# Mutating a minibinder against a GntR HTH protein

The target was the regulatory protein GntR HTH from Actinomycetes, possibly a single domain of it.

Target sequence: MLLRIDPTSPTPLFDQLAQAIRGGLAAGEIAPGDRLPAARELAASLGINMHTVLRSYAALRDDGVIHLRRGRGAVVVDAPPGRLEIREAAAQLLAAGRRNGLSLNQIHEALDEGANS

Starting binder: GFEEELKEYLKKFGLGGVSIEEIKEFLKNNPEEAKEIRKVAKEFIEEGYSLEELLEIALDLEFLPIEVAANGYAYLEIKNQ

Modelled complex:
Amino acid sequence: MLLRIDPTSPTPLFDQLAQAIRGGLAAGEIAPGDRLPAARELAASLGINMHTVLRSYAALRDDGVIHLRRGRGAVVVDAPPGRLEIREAAAQLLAAGRRNGLSLNQIHEALDEGANS
Amino acid sequence: GFEEELKEYLKKFGLGGVSIEEIKEFLKNNPEEAKEIRKVAKEFIEEGYSLEELLEIALDLEFLPIEVAANGYAYLEIKNQ
């Protein structure tokens, strides 16, 4: 897997990295179930700070693209296509709740309210 | 203050061996990394991540104990300003 970033771009580096990984998935260069490089290894190979990789992988986790597992690192979600769509939607709901200070219970309540409309 | 709060979180995550003094020295001796750590901590706060989530993500990505602790320090330092 060959990732490219442009430090002269107005797009933040963490966002560029997340987009490159999504592009690799779309192109079939990264497959469901694949393990992404360890953060230190990826940062070294790209010449960027590990904290940029931390932020990028956090964003991919929030979007339901990867799981983070201690001892296993970042693993691409391996789920049926319909489950991937639902996972991505759920991740976005959780991120929105986080930004607005909602607890997990409050997010569940919001889903229940929407389902009963 | 926030340093006592951080000690409790470090213990919870198995990082009780990292002292506040070591964290301060690390940040002082590594100013370019400290700048990035503070930038990312602020971004995590703005996105609504809890301190526990930040520590957990850093541990899952196999950051060194001092690096994880420094991220926690920066998070609490910024949040308590």

Every structure and outcome described here was predicted by computation, and none was measured.

## Along target H51 and L54

The first mutant changed the binder from E to N at position 43, E to D at 53, L to I at 61 and F to K at 63. E43 had formed a salt bridge with target R55, and E53 had grazed target R61 and R98. L61 had rested on target L54 and Y57, and F63 on target M50, H51 and L54. Predicted affinity was far lower, so the starting design remained the template. No reliable pose emerged, though placing lysine on a largely nonpolar patch was plausibly costly.

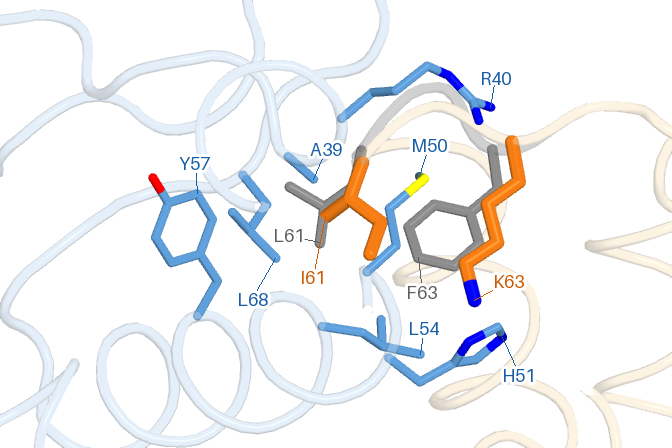
L to I at 61 and F to K at 63, overlaid on the template near target M50, H51, L54 and Y57, with old side chains gray, new ones orange and target residues blue. Only one of the repeated predictions is pictured each time, with dashes for its possible hydrogen bonds; the text counts only contacts that most of the models share.

Next came V to A at position 68, a helix 5 site with no lasting target contact. Predicted affinity was about the same, and valine was kept. Alanine made no steady contact either, although binder E33 gained a hydrogen bond to target H51.

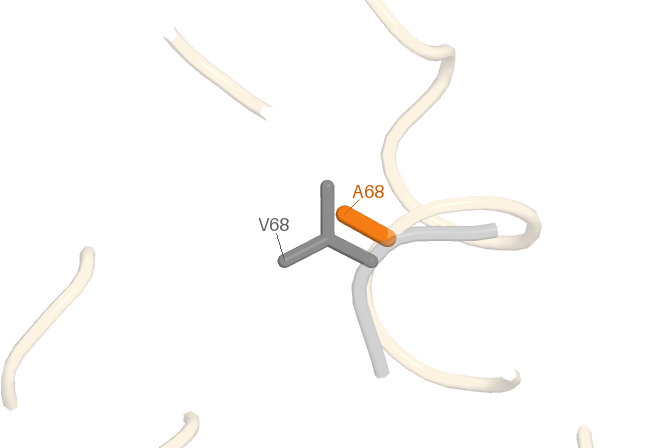
V to A at 68, with no target residue near enough to show.

E to A at position 36 shortened a helix 3 side chain that lay against target N49. The mutant was predicted to bind about as tightly, and the template stood. Alanine still reached N49, suggesting that this contact did not need the carboxylate.

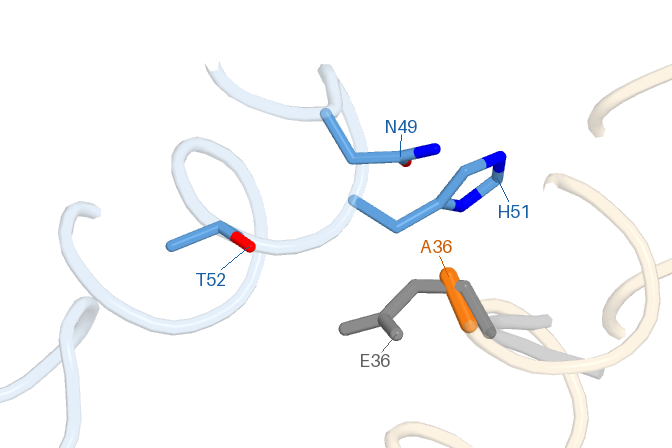
E to A at 36, beside target N49, H51 and T52.

Another mutant combined E to F at position 36, E to Q at 47, E to M at 53 and E to G at 67. E36 had touched target N49, E53 had brushed target R61 and R98, and E47 and E67 had paired with target R99 and R40, respectively. The set was predicted to destabilize the complex severely and was dropped. Its placement was uncertain, but removing acids opposite so many arginines may have hurt, as may glycine in a helix.

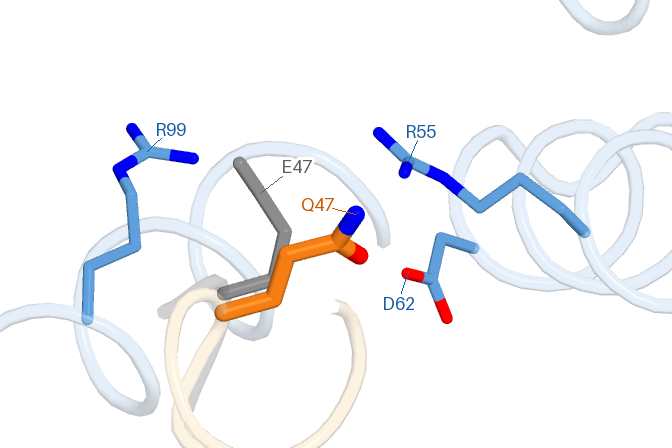
E to Q at 47, overlaid on the template near target R55, D62 and R99.

E to M at position 33 and V to Y at 40 altered two helix 3 residues resting on target H51, while L to V at 64 altered a loop residue skimming target R40. This mutant was predicted to bind far more weakly and was set aside. It could not be docked convincingly; perhaps tyrosine was too large for the valine's space.

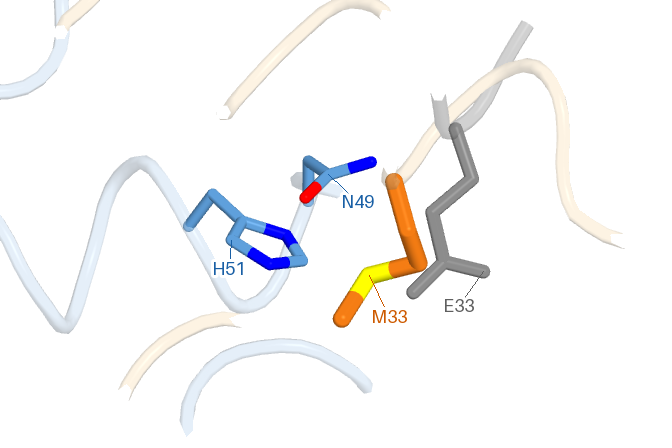
E to M at 33, overlaid on the template beside target N49 and H51.

V to R at position 40 came with A to E at 58 and F to L at 63. V40 had contacted target H51, binder A58 had just reached target L54, and F63 had covered target M50, H51 and L54. Predicted affinity fell sharply, leaving the template in place. No dependable pose was found. Arginine near target R55 and glutamate near nonpolar L54 were both suspects, along with the lost ring.

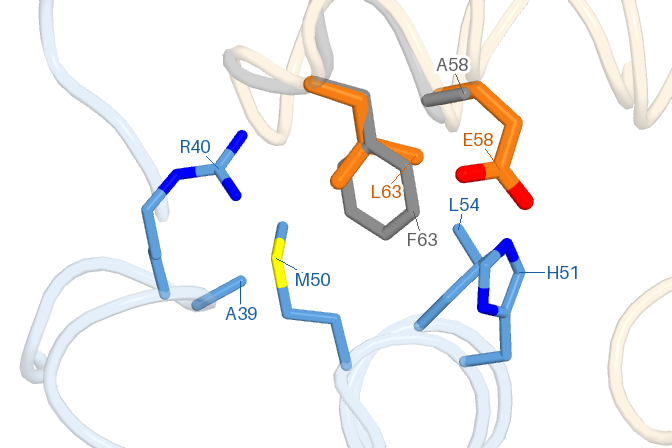
F to L at 63 and A to E at 58, overlaid on the template near target M50, H51 and L54.

## Helix 4 and the target strands around R70

The next mutations were F to L at position 13, I to T at 57 and D to I at 60. F13, in helix 1, had no steady partner on the target. In helix 4, I57 had leaned on target L54, A58, R61 and L68, while D60 had touched target L68 and formed a salt bridge with R70. Together the changes were predicted to stabilize the complex, and this mutant became the template.

I60 now lay across target L68, R69, R70 and G73, T57 packed only against target L54, and L13 grazed target R70. Binder E56 took over the salt bridge to R70, while binder L59 lost contact with that arginine. Binder F44 reached target L54, and binder L61 made a backbone hydrogen bond with target A39. Isoleucine probably suited the strand surface better than aspartate, though no mutation was tested alone.

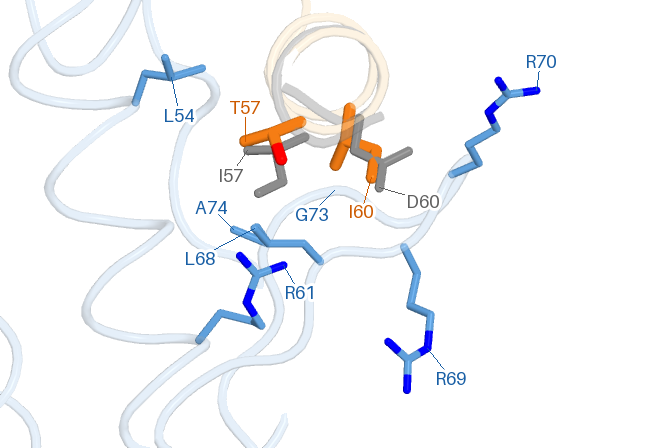
D to I at 60 and I to T at 57, with target L54, R61, L68, R69, R70 and G73.

E to Y at position 56, I to E at 60 and E to R at 67 followed. E56 and E67 had paired with target R70 and R40, and I60 had covered the target strands. The mutant was predicted to bind much more weakly and was discarded. With no trustworthy pose, the likely costs were two lost salt bridges, a positive charge facing R40 and the loss of nonpolar packing.

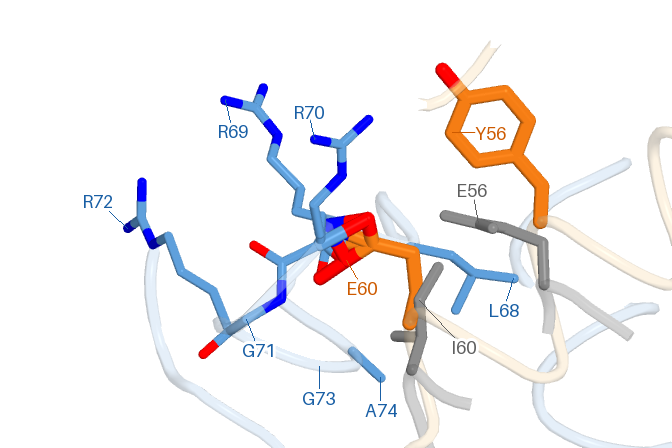
I to E at 60 and E to Y at 56, beside target L68 through A74.

L to Y at position 61 was tried alone, at the residue that contacted target L54, Y57 and the backbone of A39. Predicted affinity was much lower, so leucine stayed. The mutant's contacts could not be assigned, but the site probably lacked room for a long aromatic side chain with a polar tip.

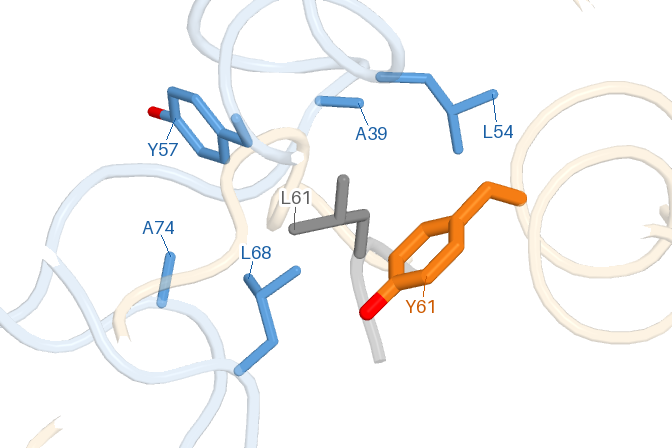
L to Y at 61, overlaid on the template among target A39, L54, Y57 and L68.

Then came L to N at position 13, R to K at 38 and E to D at 56. L13 had brushed target R70, R38 had no regular target contact, and E56 had both packed and paired with R70. These mutations were predicted to destabilize the complex greatly and were not kept. The binding geometry was unresolved. The shorter aspartate may have missed R70, or asparagine may have disturbed the binder's own packing.

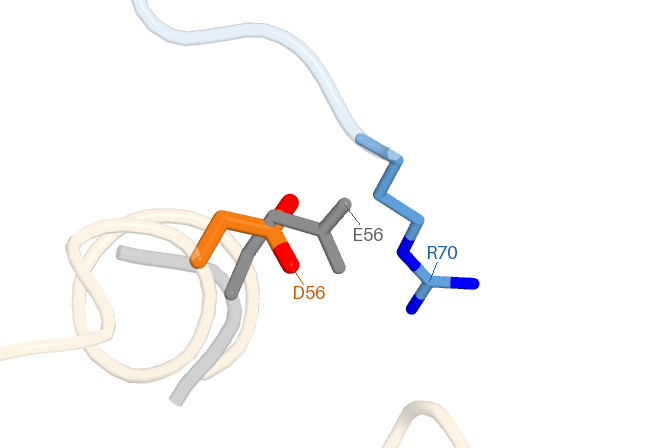
E to D at 56, overlaid on the template next to target R70.

## Around target H51 and the neighboring strands

One mutant carried E to W at position 36, E to R at 56, F to Y at 63 and L to A at 64. On the target, E36 had touched N49 and H51, E56 had paired with R70, F63 had covered A39, M50, H51 and L54, and L64 had grazed R40. Far weaker binding was predicted, and the template was retained. No clear pose explained it, but reversing the charge opposite R70 was a likely contributor.

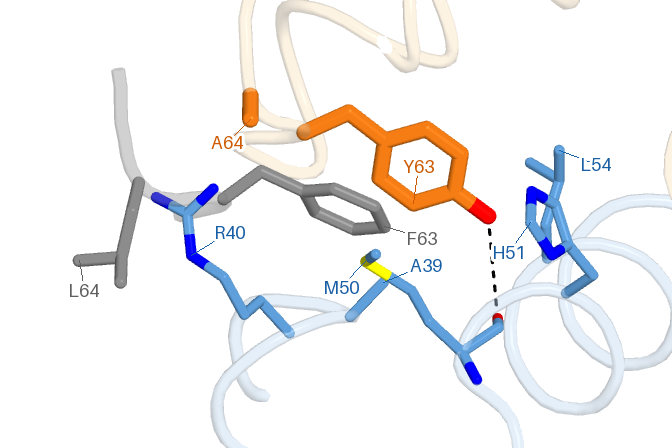
F to Y at 63 and L to A at 64, near target R40, M50, H51 and L54.

N to L at position 71 replaced a helix 5 residue that had hydrogen bonded to target H51. Predicted affinity was higher, and the mutation was carried forward. Leucine packed against the same histidine. Covering the ring was probably worth more than a hydrogen bond that had to compete with water.

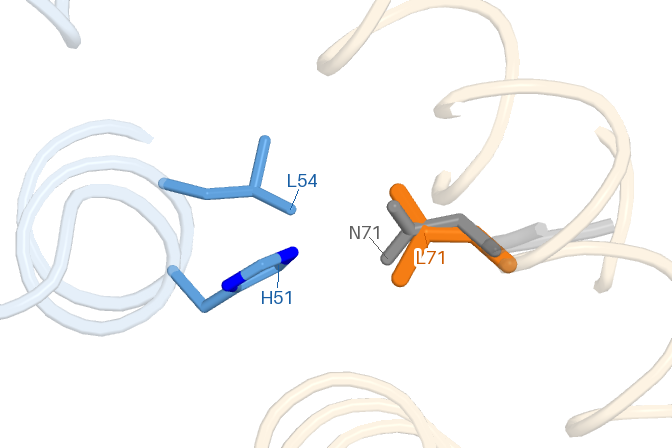
N to L at 71, beside target H51 and L54.

G to E at position 17, a loop site without steady target contact, was joined by T to I at 57, I to D at 60 and L to N at 71. Those three had contacted target L54, the strands and H51, respectively. The mutant was predicted to bind far more weakly and was rejected. I57 recovered its broader contacts and N71 its hydrogen bond, while D60 bonded to the backbone of target R70 but missed G73. Giving up nonpolar packing at 60 and 71 seemed the likeliest cause.

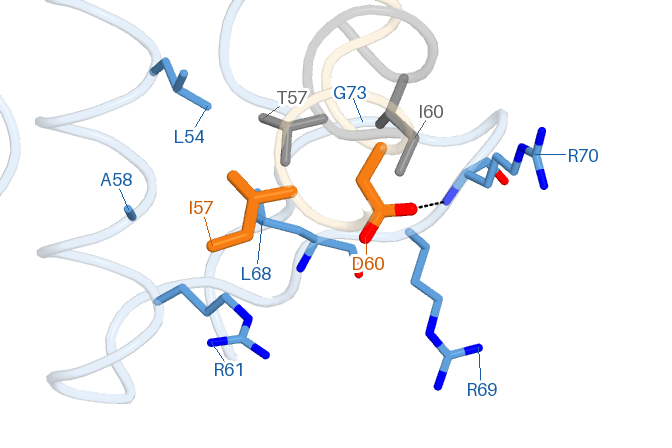
I to D at 60 and T to I at 57, with target L54, A58, L68, R70 and G73.

## The edges near target D62 and R40

The next mutant had E to S at position 43, E to N at 47, Y to K at 49 and L to K at 64. E43 had paired with target R55, which E47 only brushed. Y49 had rested on target A58 and hydrogen bonded to D62, and L64 had skimmed target R40. The mutant was predicted to bind more tightly and became the new template.

K49 formed a salt bridge with target D62. Binder E53 paired with target R61, although it also approached acidic D62, and binder V40 reached target R55. Meanwhile S43 hardly met R55, N47 had no steady contact, K64 sat near the like charge of target R40, and binder E62 lost a salt bridge to target R35. The new ion pairs may have outweighed these costs, but the credit could not be divided.

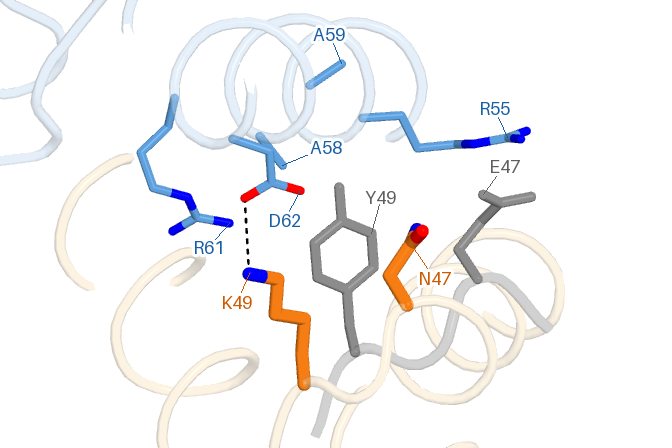
Y to K at 49 and E to N at 47, near target R55, A58, R61 and D62.

F to L at position 63 was now tested alone, replacing the loop residue that spanned target M50, H51 and L54. Predicted affinity was lower, and phenylalanine stayed. Leucine held M50 and L54 but lost H51, suggesting that the broad ring was needed to cover the whole patch.

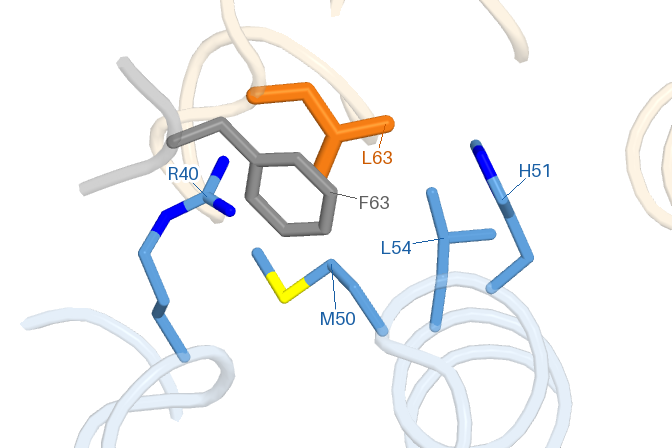
F to L at 63, with target R40, M50, H51 and L54.

## Binder helices 1, 4 and 5

V to A at position 68 was repeated on this template, where valine still had no steady target contact. The mutation was predicted neither to stabilize nor to destabilize the complex appreciably, and was not adopted. Alanine also stayed clear of the target, and a hydrogen bond from binder T57 to target R61 disappeared at no evident cost.

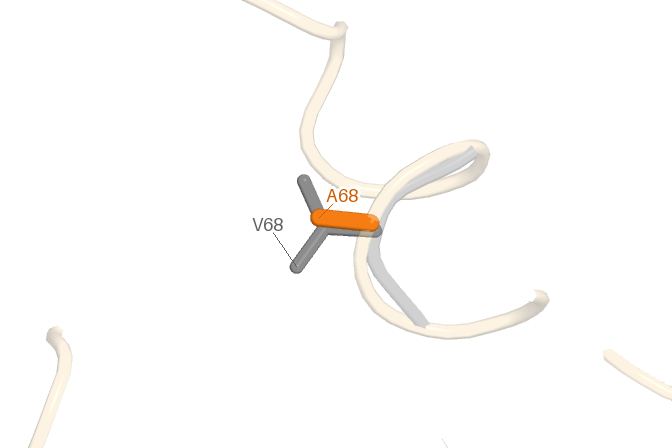
V to A at 68, with no target residue within drawing range.

F to W at position 2 enlarged a helix 1 residue that did not engage the target. Predicted affinity hardly moved, so the template stood. Tryptophan found no target partner either, which probably explained the indifference.

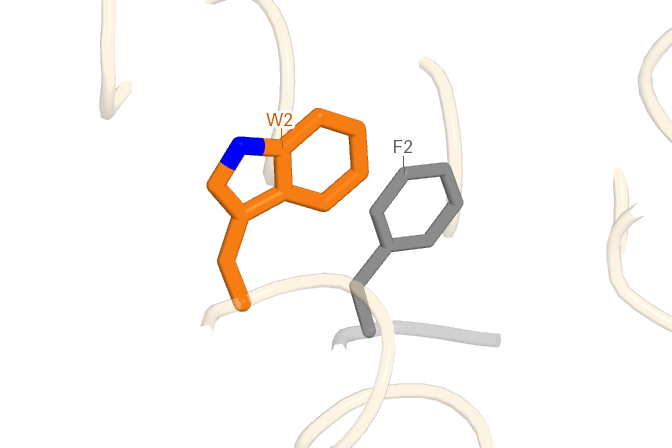
F to W at 2, with no target residue close by.

G to E at position 17, L to V at 51 and L to M at 55 changed a loop residue and two in helix 4, none in regular contact with the target. The mutant was predicted to bind about equally well and was not carried forward. The new side chains stayed off the target, and the bond from binder T57 to target R61 again seemed dispensable.

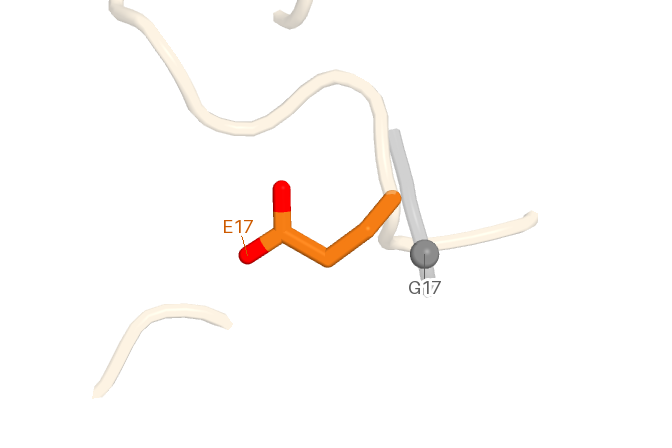
G to E at 17, with no target residue near enough to draw.

## Facing target R55, R61 and R70

V to E at position 40 was combined with S to K at 43, E to S at 53 and I to D at 60. On the target, V40 had touched H51 and R55, S43 had grazed R55, E53 had paired with R61, and I60 had covered the strands. Predicted affinity was far lower, and the template was kept. E40 and D60 made salt bridges with target R55 and R70, but K43 brought positive charge against R55, S53 lost the pairing with R61, and D60 packed only on target L68. The added bridges apparently could not repay the repulsion and lost contacts.

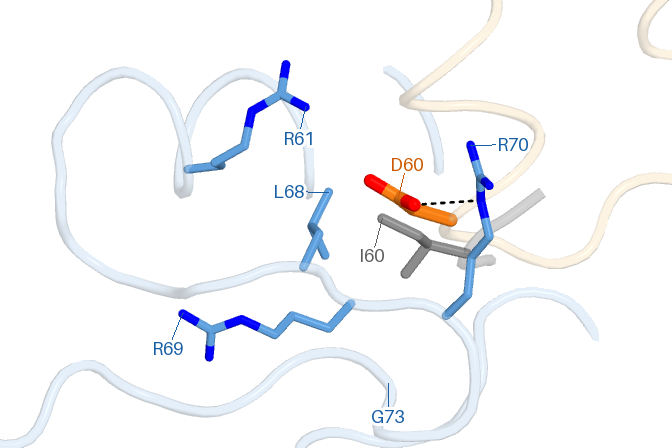
I to D at 60, with target R61, L68, R69, R70 and G73.

## The whole interface

The best design was predicted to bind far more tightly than the start. It carried F to L at position 13, E to S at 43, E to N at 47, Y to K at 49, I to T at 57, D to I at 60, L to K at 64 and N to L at 71.

Final binder: GFEEELKEYLKKLGLGGVSIEEIKEFLKNNPEEAKEIRKVAKSFIENGKSLEELLETALILEFKPIEVAALGYAYLEIKNQ

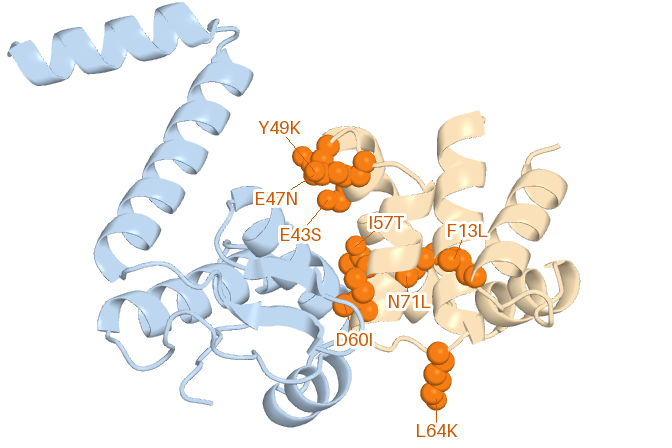
The final complex, with the target pale blue, the binder pale orange and side chains that differ from the start as orange spheres.

The predictions favored a nonpolar center on the binder: phenylalanine at 63 over target M50, H51 and L54, leucine at 61 against target L54 and Y57, and V40 and F44 alongside. Leucine was preferred to asparagine at 71, although its contact with target H51 was not steady in the final model. Isoleucine at 60 appeared to suit the target strands, but was only tested in combination.

Around that center, the favored design placed glutamates at 53, 56 and 67 opposite target R61, R70 and R40, and lysine at 49 opposite target D62. The changes tried at 2, 51, 55 and 68 made little predicted difference, as did alanine at 36.

The predictions argued most directly against tyrosine at 61 and leucine at 63. Less certainly, they disfavored an acid at 60, a bulky or charged residue at 40, and replacing the glutamates at 56 and 67.